# Side-chain requirements of a nanobody directed at archaeal Rpo11

A site that mixes hydrophobic and charged side chains poses a double problem: a binder must cover the nonpolar surface without leaving nearby charges stripped of water and unpaired. The site studied here, on subunit Rpo11 of archaeal DNA-directed RNA polymerase, was of this kind. Its strands carried phenylalanine, valine and alanine among glutamates and lysines, with a helix and loops alongside.

The target sequence was: MKLEFLKDEKNHLEAIMHGEDHSFPNALREKLSAAKGVEFVAVTREHPTAADPKLVLKTKGKDARAVLADAIKELQKDARTFASSMKRHV

The starting nanobody (VHH) was: QVQLVESGGGLVQTGDSLRLSCAASGRTLSGYVVGWFRQAPGKERELVAAISRNGDFTYYADFAKGRFTISRDNAKNMLYLRMSSLKPEDTAVYYCAASKRKPIIIDEDDWDYWGQGTQVTVSS

Predicted complex (target, then binder):
Amino acid sequence: MKLEFLKDEKNHLEAIMHGEDHSFPNALREKLSAAKGVEFVAVTREHPTAADPKLVLKTKGKDARAVLADAIKELQKDARTFASSMKRHV
Amino acid sequence: QVQLVESGGGLVQTGDSLRLSCAASGRTLSGYVVGWFRQAPGKERELVAAISRNGDFTYYADFAKGRFTISRDNAKNMLYLRMSSLKPEDTAVYYCAASKRKPIIIDEDDWDYWGQGTQVTVSS
């Protein structure tokens, strides 16, 4: 995944997420929607089949880049936990 | 449970202004993210404007910025959308909606309560 920032302000991020399918951007939106300090989160596409998804994140009382970084870290941790569970077979 | 009823739609001309109203009953809206969606024929519903649970943040879709204003009246348990400089492409059914989620989220699937909709038609 590569992020192209269209806006990178303390409480307002807008970034294109290059090289992703639907599952990662949707999972990231769900993590961000539950995070403290998030006032607005959206994942949008100008064209459903041709455009990379755009993340819009607005925060209050927390730095937007830190909130985003923590959410990505949480997704990476969740992916590792899921993989470990499958090895244990139950 | 929250019941939402929209009103104020109608037929107007390009350049006109219109105010939509949404009356809530059953529960106060103060604990919810609330907003307006619209759906043009053959299109998906899209978020027009929303206001956060505590009122500190508003969201406007790009097509609405500078033309539309969302507001609420806590004493009357009402939500409003003032639309100005209306264009034919604003023609749609407009829905009042409320969400239990903490942030404003644009996906309609994350909104829990919906009105029946009010038609806005803008002629050229």

Residues were numbered sequentially along each chain, not by an antibody convention. Both the structures and the changes in binding were computed predictions, with nothing measured in the laboratory. A script chose the mutations and applied them to the best design so far, called the incumbent. The starting design met the target through its binding loops CDR2 and CDR3.

## Trial 1. P103L

The mutation P103L replaced a CDR3 proline that rested against Ser33, Val38 and Glu39 of the target. Here the change lowered predicted binding, and the starting design remained the incumbent. The variant could not be placed reliably, so its contacts were unknown. Leucine is larger than proline and leaves the backbone freer, and either difference may have disturbed the fit.

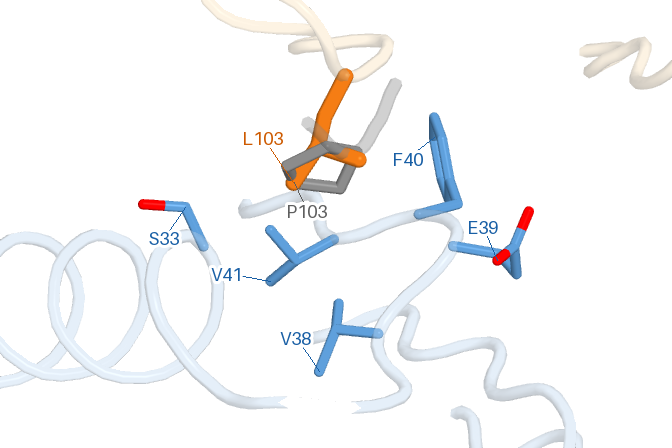
P103L beside target Ser33 and Val38 to Val41, with the old side chain in gray, the new one in orange and target residues in blue. In every panel, a dashed line is a polar contact in that particular model; the discussion ignores those that don't recur across predictions.

## Trial 2. R101Y

Arg101, in CDR3, formed a salt bridge with target Glu30 and a hydrogen bond to target Ser33, and R101Y exchanged it for tyrosine. On the matter of this mutation, predicted binding suffered, and arginine was retained. No dependable arrangement of the complex emerged. Tyrosine can donate a hydrogen bond but has no positive charge, so loss of the ion pair was a plausible cause.

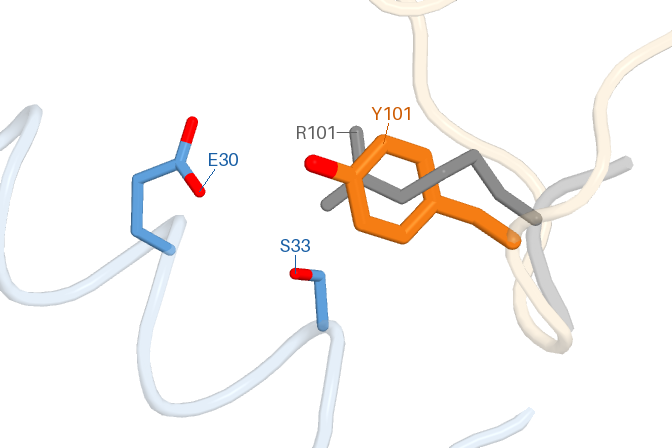
R101Y with target Glu30 and Ser33.

## Trial 3. F57K

In CDR2, F57K put lysine in place of a phenylalanine that lay against target Glu39. This substitution tended to worsen modelled binding and was discarded, its position on the target unresolved. Although lysine beside glutamate might seem attractive, an exposed ion pair often gains little in water, and it probably could not replace the broad packing surface of a ring.

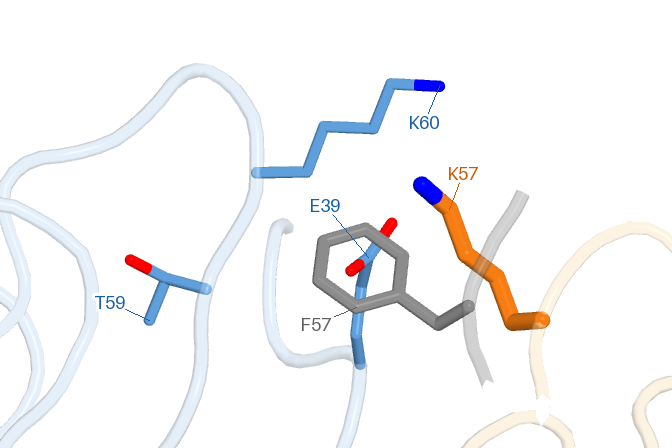
F57K with target Glu39, Thr59 and Lys60.

## Trial 4. R101W

R101W returned to the binder arginine that engaged target Glu30 and Ser33, this time introducing tryptophan. Here the mutation reduced computed binding, and the incumbent stood. The new contacts could not be established. As with tyrosine, added aromatic surface apparently did not make up for a flexible, positively charged side chain.

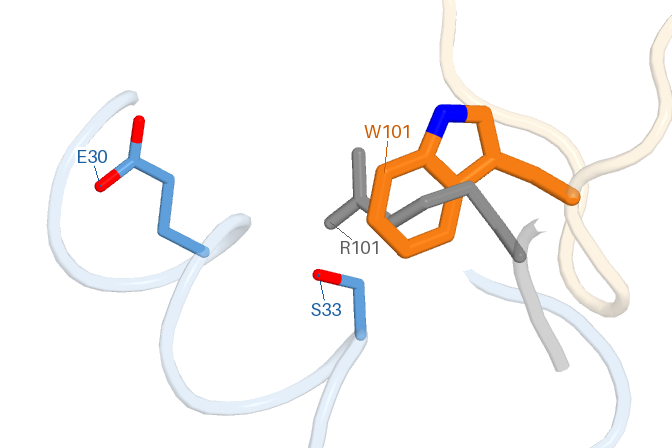
R101W near target Glu30 and Ser33.

## Trial 5. R101E

R101E reversed the charge of the same CDR3 residue, the partner of target Glu30 and Ser33. With this reversal, predicted binding suffered, and Arg101 was again kept. The variant had no well-defined placement. Repulsion from Glu30 was conceivable, but the simplest reading of the tyrosine, tryptophan and glutamate results together was that each removed a useful positive charge.

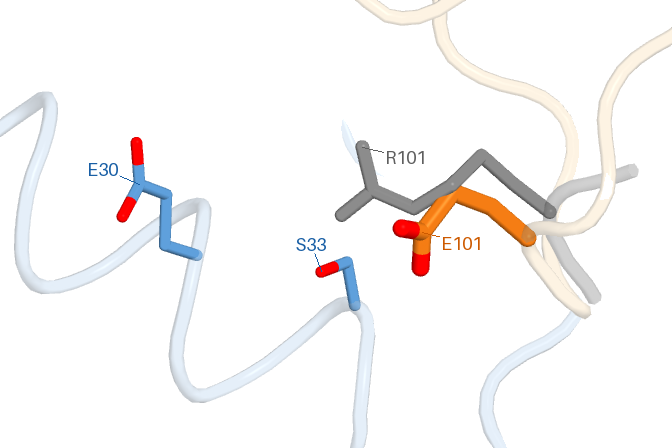
R101E alongside target Glu30 and Ser33.

## Trial 6. Y59R

Tyr59 of CDR2 lay against Phe40 on a target strand. Consider Y59R, which tended to worsen predicted binding and was not carried forward. Its geometry on the target remained uncertain. Arginine can stack on aromatic rings, but its charge is costly to shield from water, and Phe40 may have been better served by a neutral ring.

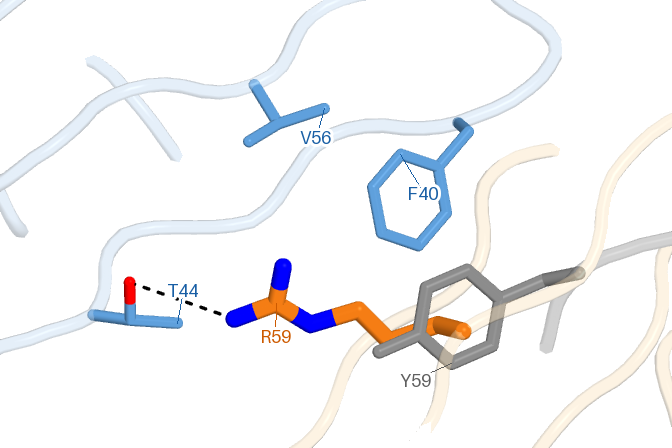
Y59R with target Phe40, Thr44 and Val56.

## Trial 7. I105T

I105T introduced a smaller, polar side chain at a CDR3 position where isoleucine only grazed target Arg29, Ser33 and Val41. Here the mutation raised predicted binding, and the variant became the incumbent. Thr105 still brushed Ser33 and Val41 but no longer reached Arg29, so the contacts did not explain the gain. Threonine may have suited a partly exposed position while preserving the branched shape of isoleucine.

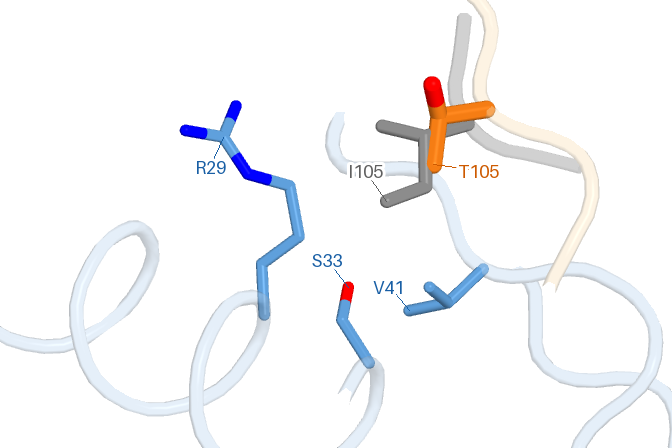
I105T with target Arg29, Ser33 and Val41.

## Trial 8. Y59V, P103V, I104V and T105N

This trial combined Y59V, P103V, I104V and T105N. In the incumbent, Tyr59 met target Phe40, Pro103 met target Ser33, Val38 and Glu39, and Thr105 skimmed target Ser33 and Val41. Binder Ile104 leaned on Phe40 while its backbone hydrogen-bonded to that of target Glu39 and Val41.

As for the combination, computed binding suffered, and it was rejected. No trustworthy model of the complex resulted. The smaller side chains at binder positions 59 and 104 may have left Phe40 poorly covered, but no single mutation could be blamed.

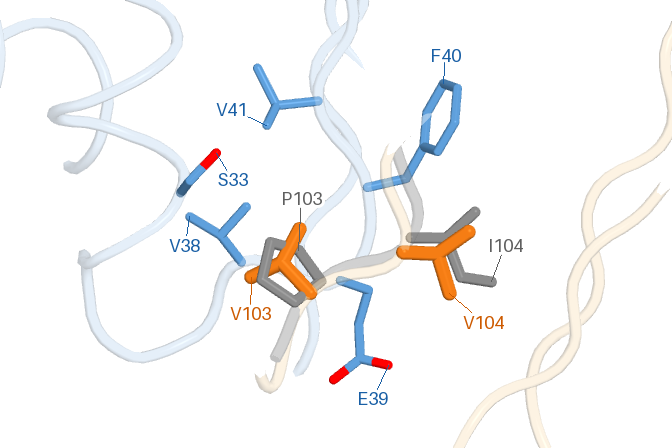
P103V and I104V with target Ser33 and Val38 to Val41.

## Trial 9. D107G

Asp107 of CDR3 had formed a salt bridge with target Arg29 in the starting design, but touched it only lightly in the incumbent. Consider D107G, which worsened predicted binding greatly and was dropped. The variant could not be positioned with confidence. So faint a contact hardly explained so large a loss; glycine may have loosened the loop, or the charge may have mattered at longer range.

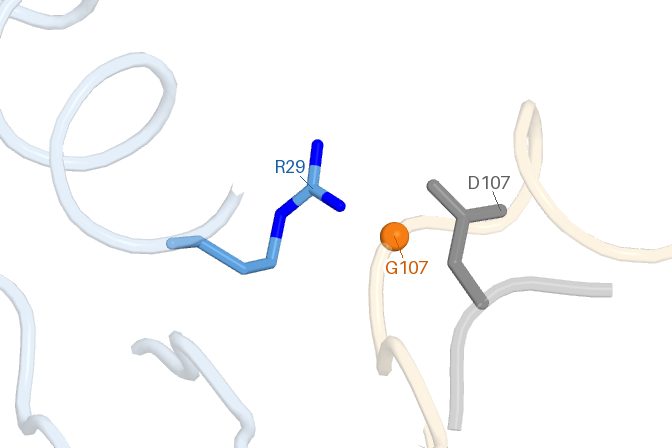
D107G with target Arg29.

## Trial 10. I104Q

I104Q altered the CDR3 residue whose side chain covered target Phe40 and whose backbone paired with target Glu39 and Val41. Here the mutation sharply lowered modelled binding, and isoleucine stayed. No reliable contacts could be assigned. Glutamine can form the same backbone hydrogen bonds, which pointed to the side chain: a polar amide was probably a poor partner for the target's ring.

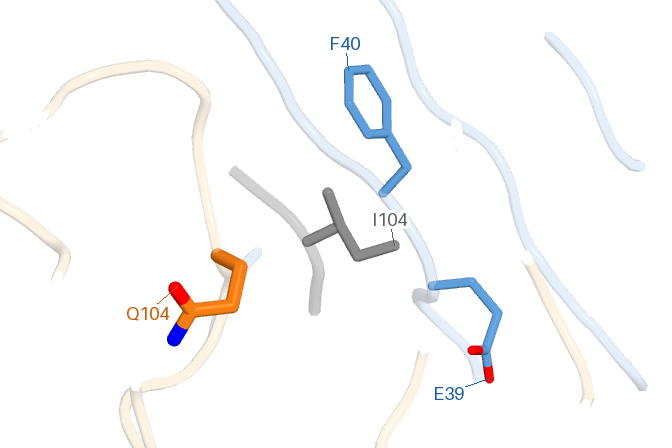
I104Q, superimposed on the earlier design's pose, with target Glu39 and Phe40.

## Trial 11. F57Y, Y59R, R101I and I104M

F57Y, Y59R, R101I and I104M were made together. Binder Phe57 then contacted target Glu39, Phe40 and Lys58, and binder Arg101 paired with target Glu30. Binder Tyr59 and Ile104 both adjoined Phe40, with Ile104 also supplying the backbone pairing.

On the matter of this set, predicted binding suffered severely, and the incumbent was unchanged. The bound geometry was indeterminate. Y59R had been unfavorable alone, as had other replacements of Arg101, so both were likely contributors, although their shares could not be separated.

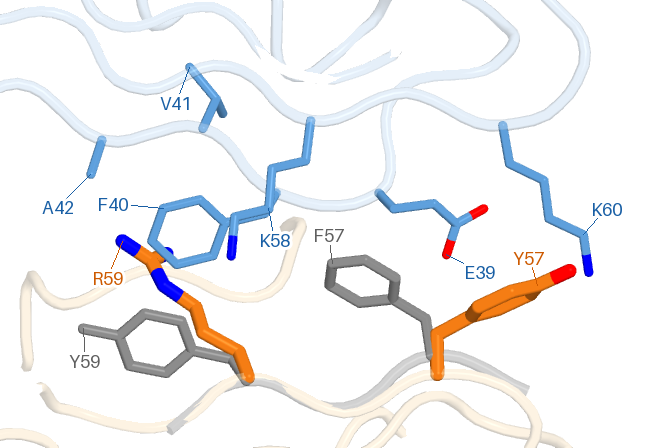
F57Y and Y59R, laid onto the earlier design's pose, with target Glu39 to Ala42, Lys58 and Lys60.

## Trial 12. P103D

P103D placed an acid at the CDR3 position that nestled against target Ser33, Val38 and Glu39. The mutation was predicted to worsen binding markedly and was set aside, with no credible placement on the target. Taken with the leucine result, this suggested that the shape or rigidity of proline mattered. A negative charge near Glu39 may have added a further penalty.

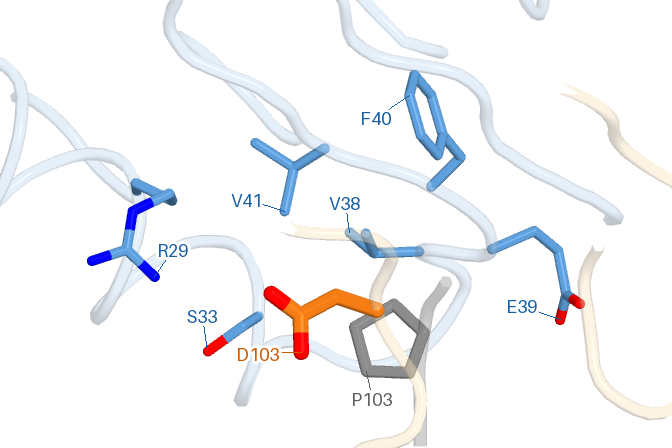
P103D with target Arg29, Ser33 and Val38 to Val41.

## Trial 13. I106P

I106P introduced proline into CDR3 where isoleucine sat against target Phe40 and Ala42. Here the mutation raised computed binding, and it joined I105T in the incumbent. Pro106 touched the same target residues, so no new partner accounted for the improvement. Its ring may have held the loop nearer the bound conformation while keeping the nonpolar contact.

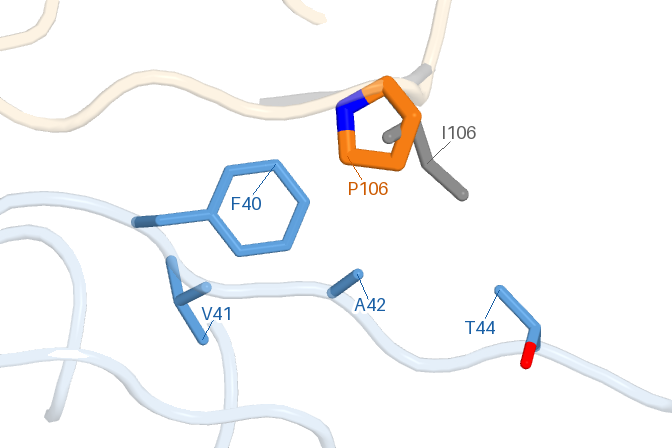
I106P with target Phe40, Val41, Ala42 and Thr44.

## Trial 14. S52N

S52N lengthened a CDR2 serine that made only marginal contact with target Glu39. On the matter of this mutation, predicted binding improved, and it was carried forward. Asn52 formed a hydrogen bond to Glu39. The amide probably reached an acceptor that the shorter serine could not engage well.

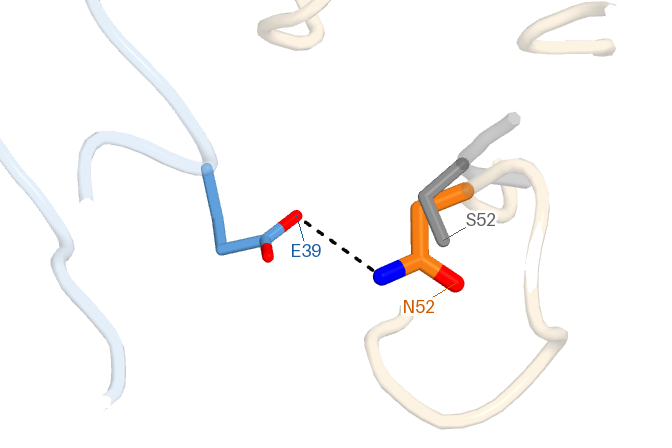
S52N with target Glu39.

## Trial 15. V33A, Y59F, K102E and I104F

This trial joined V33A, Y59F, K102E and I104F. Neither Val33 in CDR1 nor Lys102 in CDR3 had a persistent target contact. Binder Tyr59 and Ile104 both lay on target Phe40, and the Ile104 backbone bonded to target Glu39 and Val41. Considered together, the mutations tended to improve predicted binding, and all four entered the incumbent.

The nanobody shifted on the target. Its Phe59 reached target Thr44 and Val56 as well as Phe40. Its Phe104 packed against Glu39 and Phe40, retaining the backbone bond to Glu39 but not to Val41. Binder Glu102 formed a salt bridge with target Lys60, although it also approached the like-charged Glu39, and binder Ala33 had no steady contact.

Elsewhere in the binder, Asn52 gained packing against Glu39, Phe57 left Glu39 and gained target His12 and Val56, and Asp56 lost its salt bridge with Lys60. Broader aromatic coverage of the strands and the new ion pair may have outweighed the losses, but no mutation was tested alone.

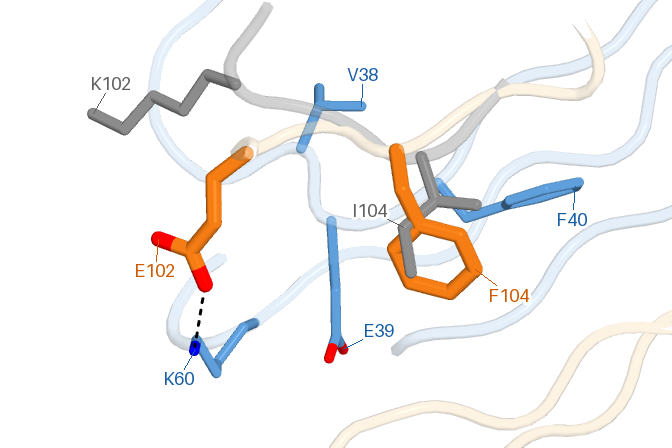
I104F and K102E with target Val38, Glu39, Phe40 and Lys60.

## Trial 16. F57L, F59N, E102Y and P106R

F57L, F59N, E102Y and P106R changed both contacting loops. In CDR2, Phe57 had covered target His12, Phe40, Val56 and Lys58, and Phe59 had covered target Phe40, Thr44 and Val56. In CDR3, Glu102 had paired with target Lys60 while lying near Glu39, and Pro106 had met target Phe40 and Ala42.

Here the mutations lowered predicted binding steeply, and none was kept. The complex could not be modelled with confidence. Removing much of the nonpolar surface around Phe40 along with a salt bridge was a likely cause, though the individual effects were unknown.

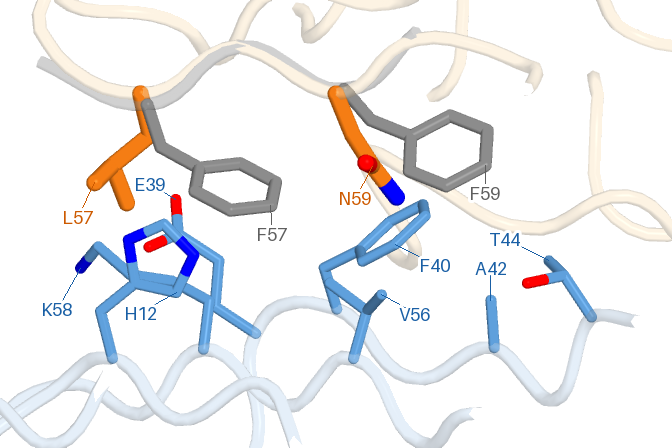
F57L and F59N, overlaid on the earlier design's pose, with target residues including His12, Phe40, Thr44, Val56 and Lys58.

## Trial 17. F59W

F59W enlarged the CDR2 ring that contacted target Phe40, Thr44 and Val56. As for this mutation, predicted binding was essentially unaffected, and the incumbent kept phenylalanine. Trp59 maintained the contacts with Phe40 and Val56 but lost Thr44. The position appeared to accept a larger aromatic residue without benefiting from it.

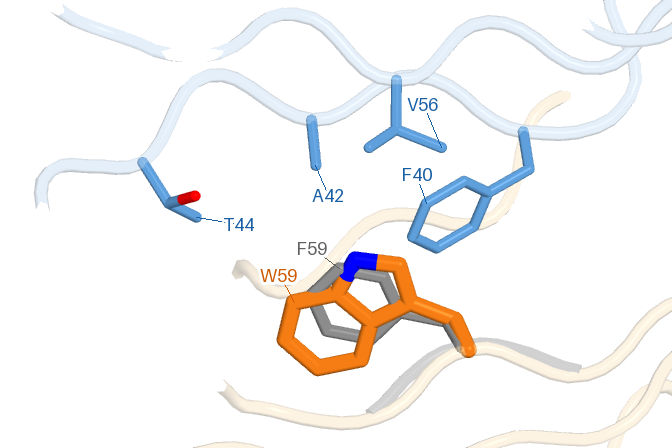
F59W with target Phe40, Ala42, Thr44 and Val56.

## The resulting design and the preferences of the site

The best design overall arose in trial 15 and carried V33A, S52N, Y59F, K102E, I104F, I105T and I106P. Its predicted binding was far better than that of the starting nanobody, and its interface was modelled with confidence.

Its sequence was: QVQLVESGGGLVQTGDSLRLSCAASGRTLSGYAVGWFRQAPGKERELVAAINRNGDFTFYADFAKGRFTISRDNAKNMLYLRMSSLKPEDTAVYYCAASKREPFTPDEDDWDYWGQGTQVTVSS

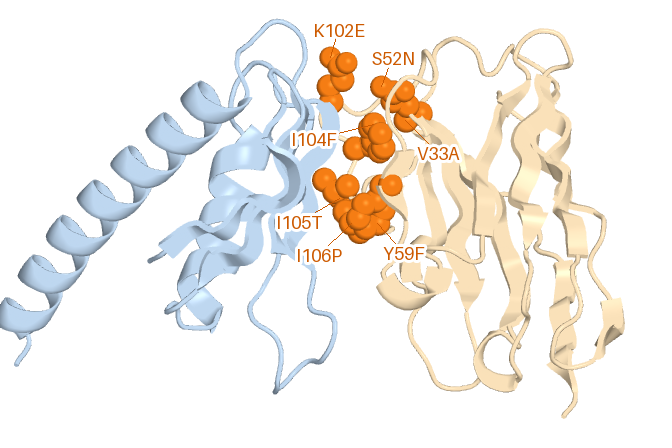
The whole final complex, with the target in pale blue, the binder in pale orange and side chains that differ from the start as orange spheres.

The predictions favored a binder that surrounded target Phe40 with nonpolar side chains. In CDR2, this meant aromatic residues at 57 and 59, with phenylalanine and tryptophan about equal at 59. In CDR3, it meant prolines at 103 and 106 and a hydrophobic residue at 104, whose backbone paired with target Glu39. Phenylalanine at 104 was supported only as part of a combination.

Around this core, the predictions favored binder Asn52 as a hydrogen-bond partner for target Glu39, and threonine over isoleucine at 105. Binder Glu102 and framework Asp62 formed salt bridges with target Lys60 and Lys54, respectively, although neither was tested in isolation. Some like charges remained close: binder Arg53 to target Lys60, binder Asp56 and Glu102 to target Glu39, and binder Lys65 to target Lys54.

The predictions disfavored positive charges in place of the rings at 57 and 59, a polar amide at 104, and leucine or aspartate at 103. They also favored retaining binder Arg101 and Asp107, with the qualification that both were tested before the nanobody shifted and neither was among the main contacts of the final interface.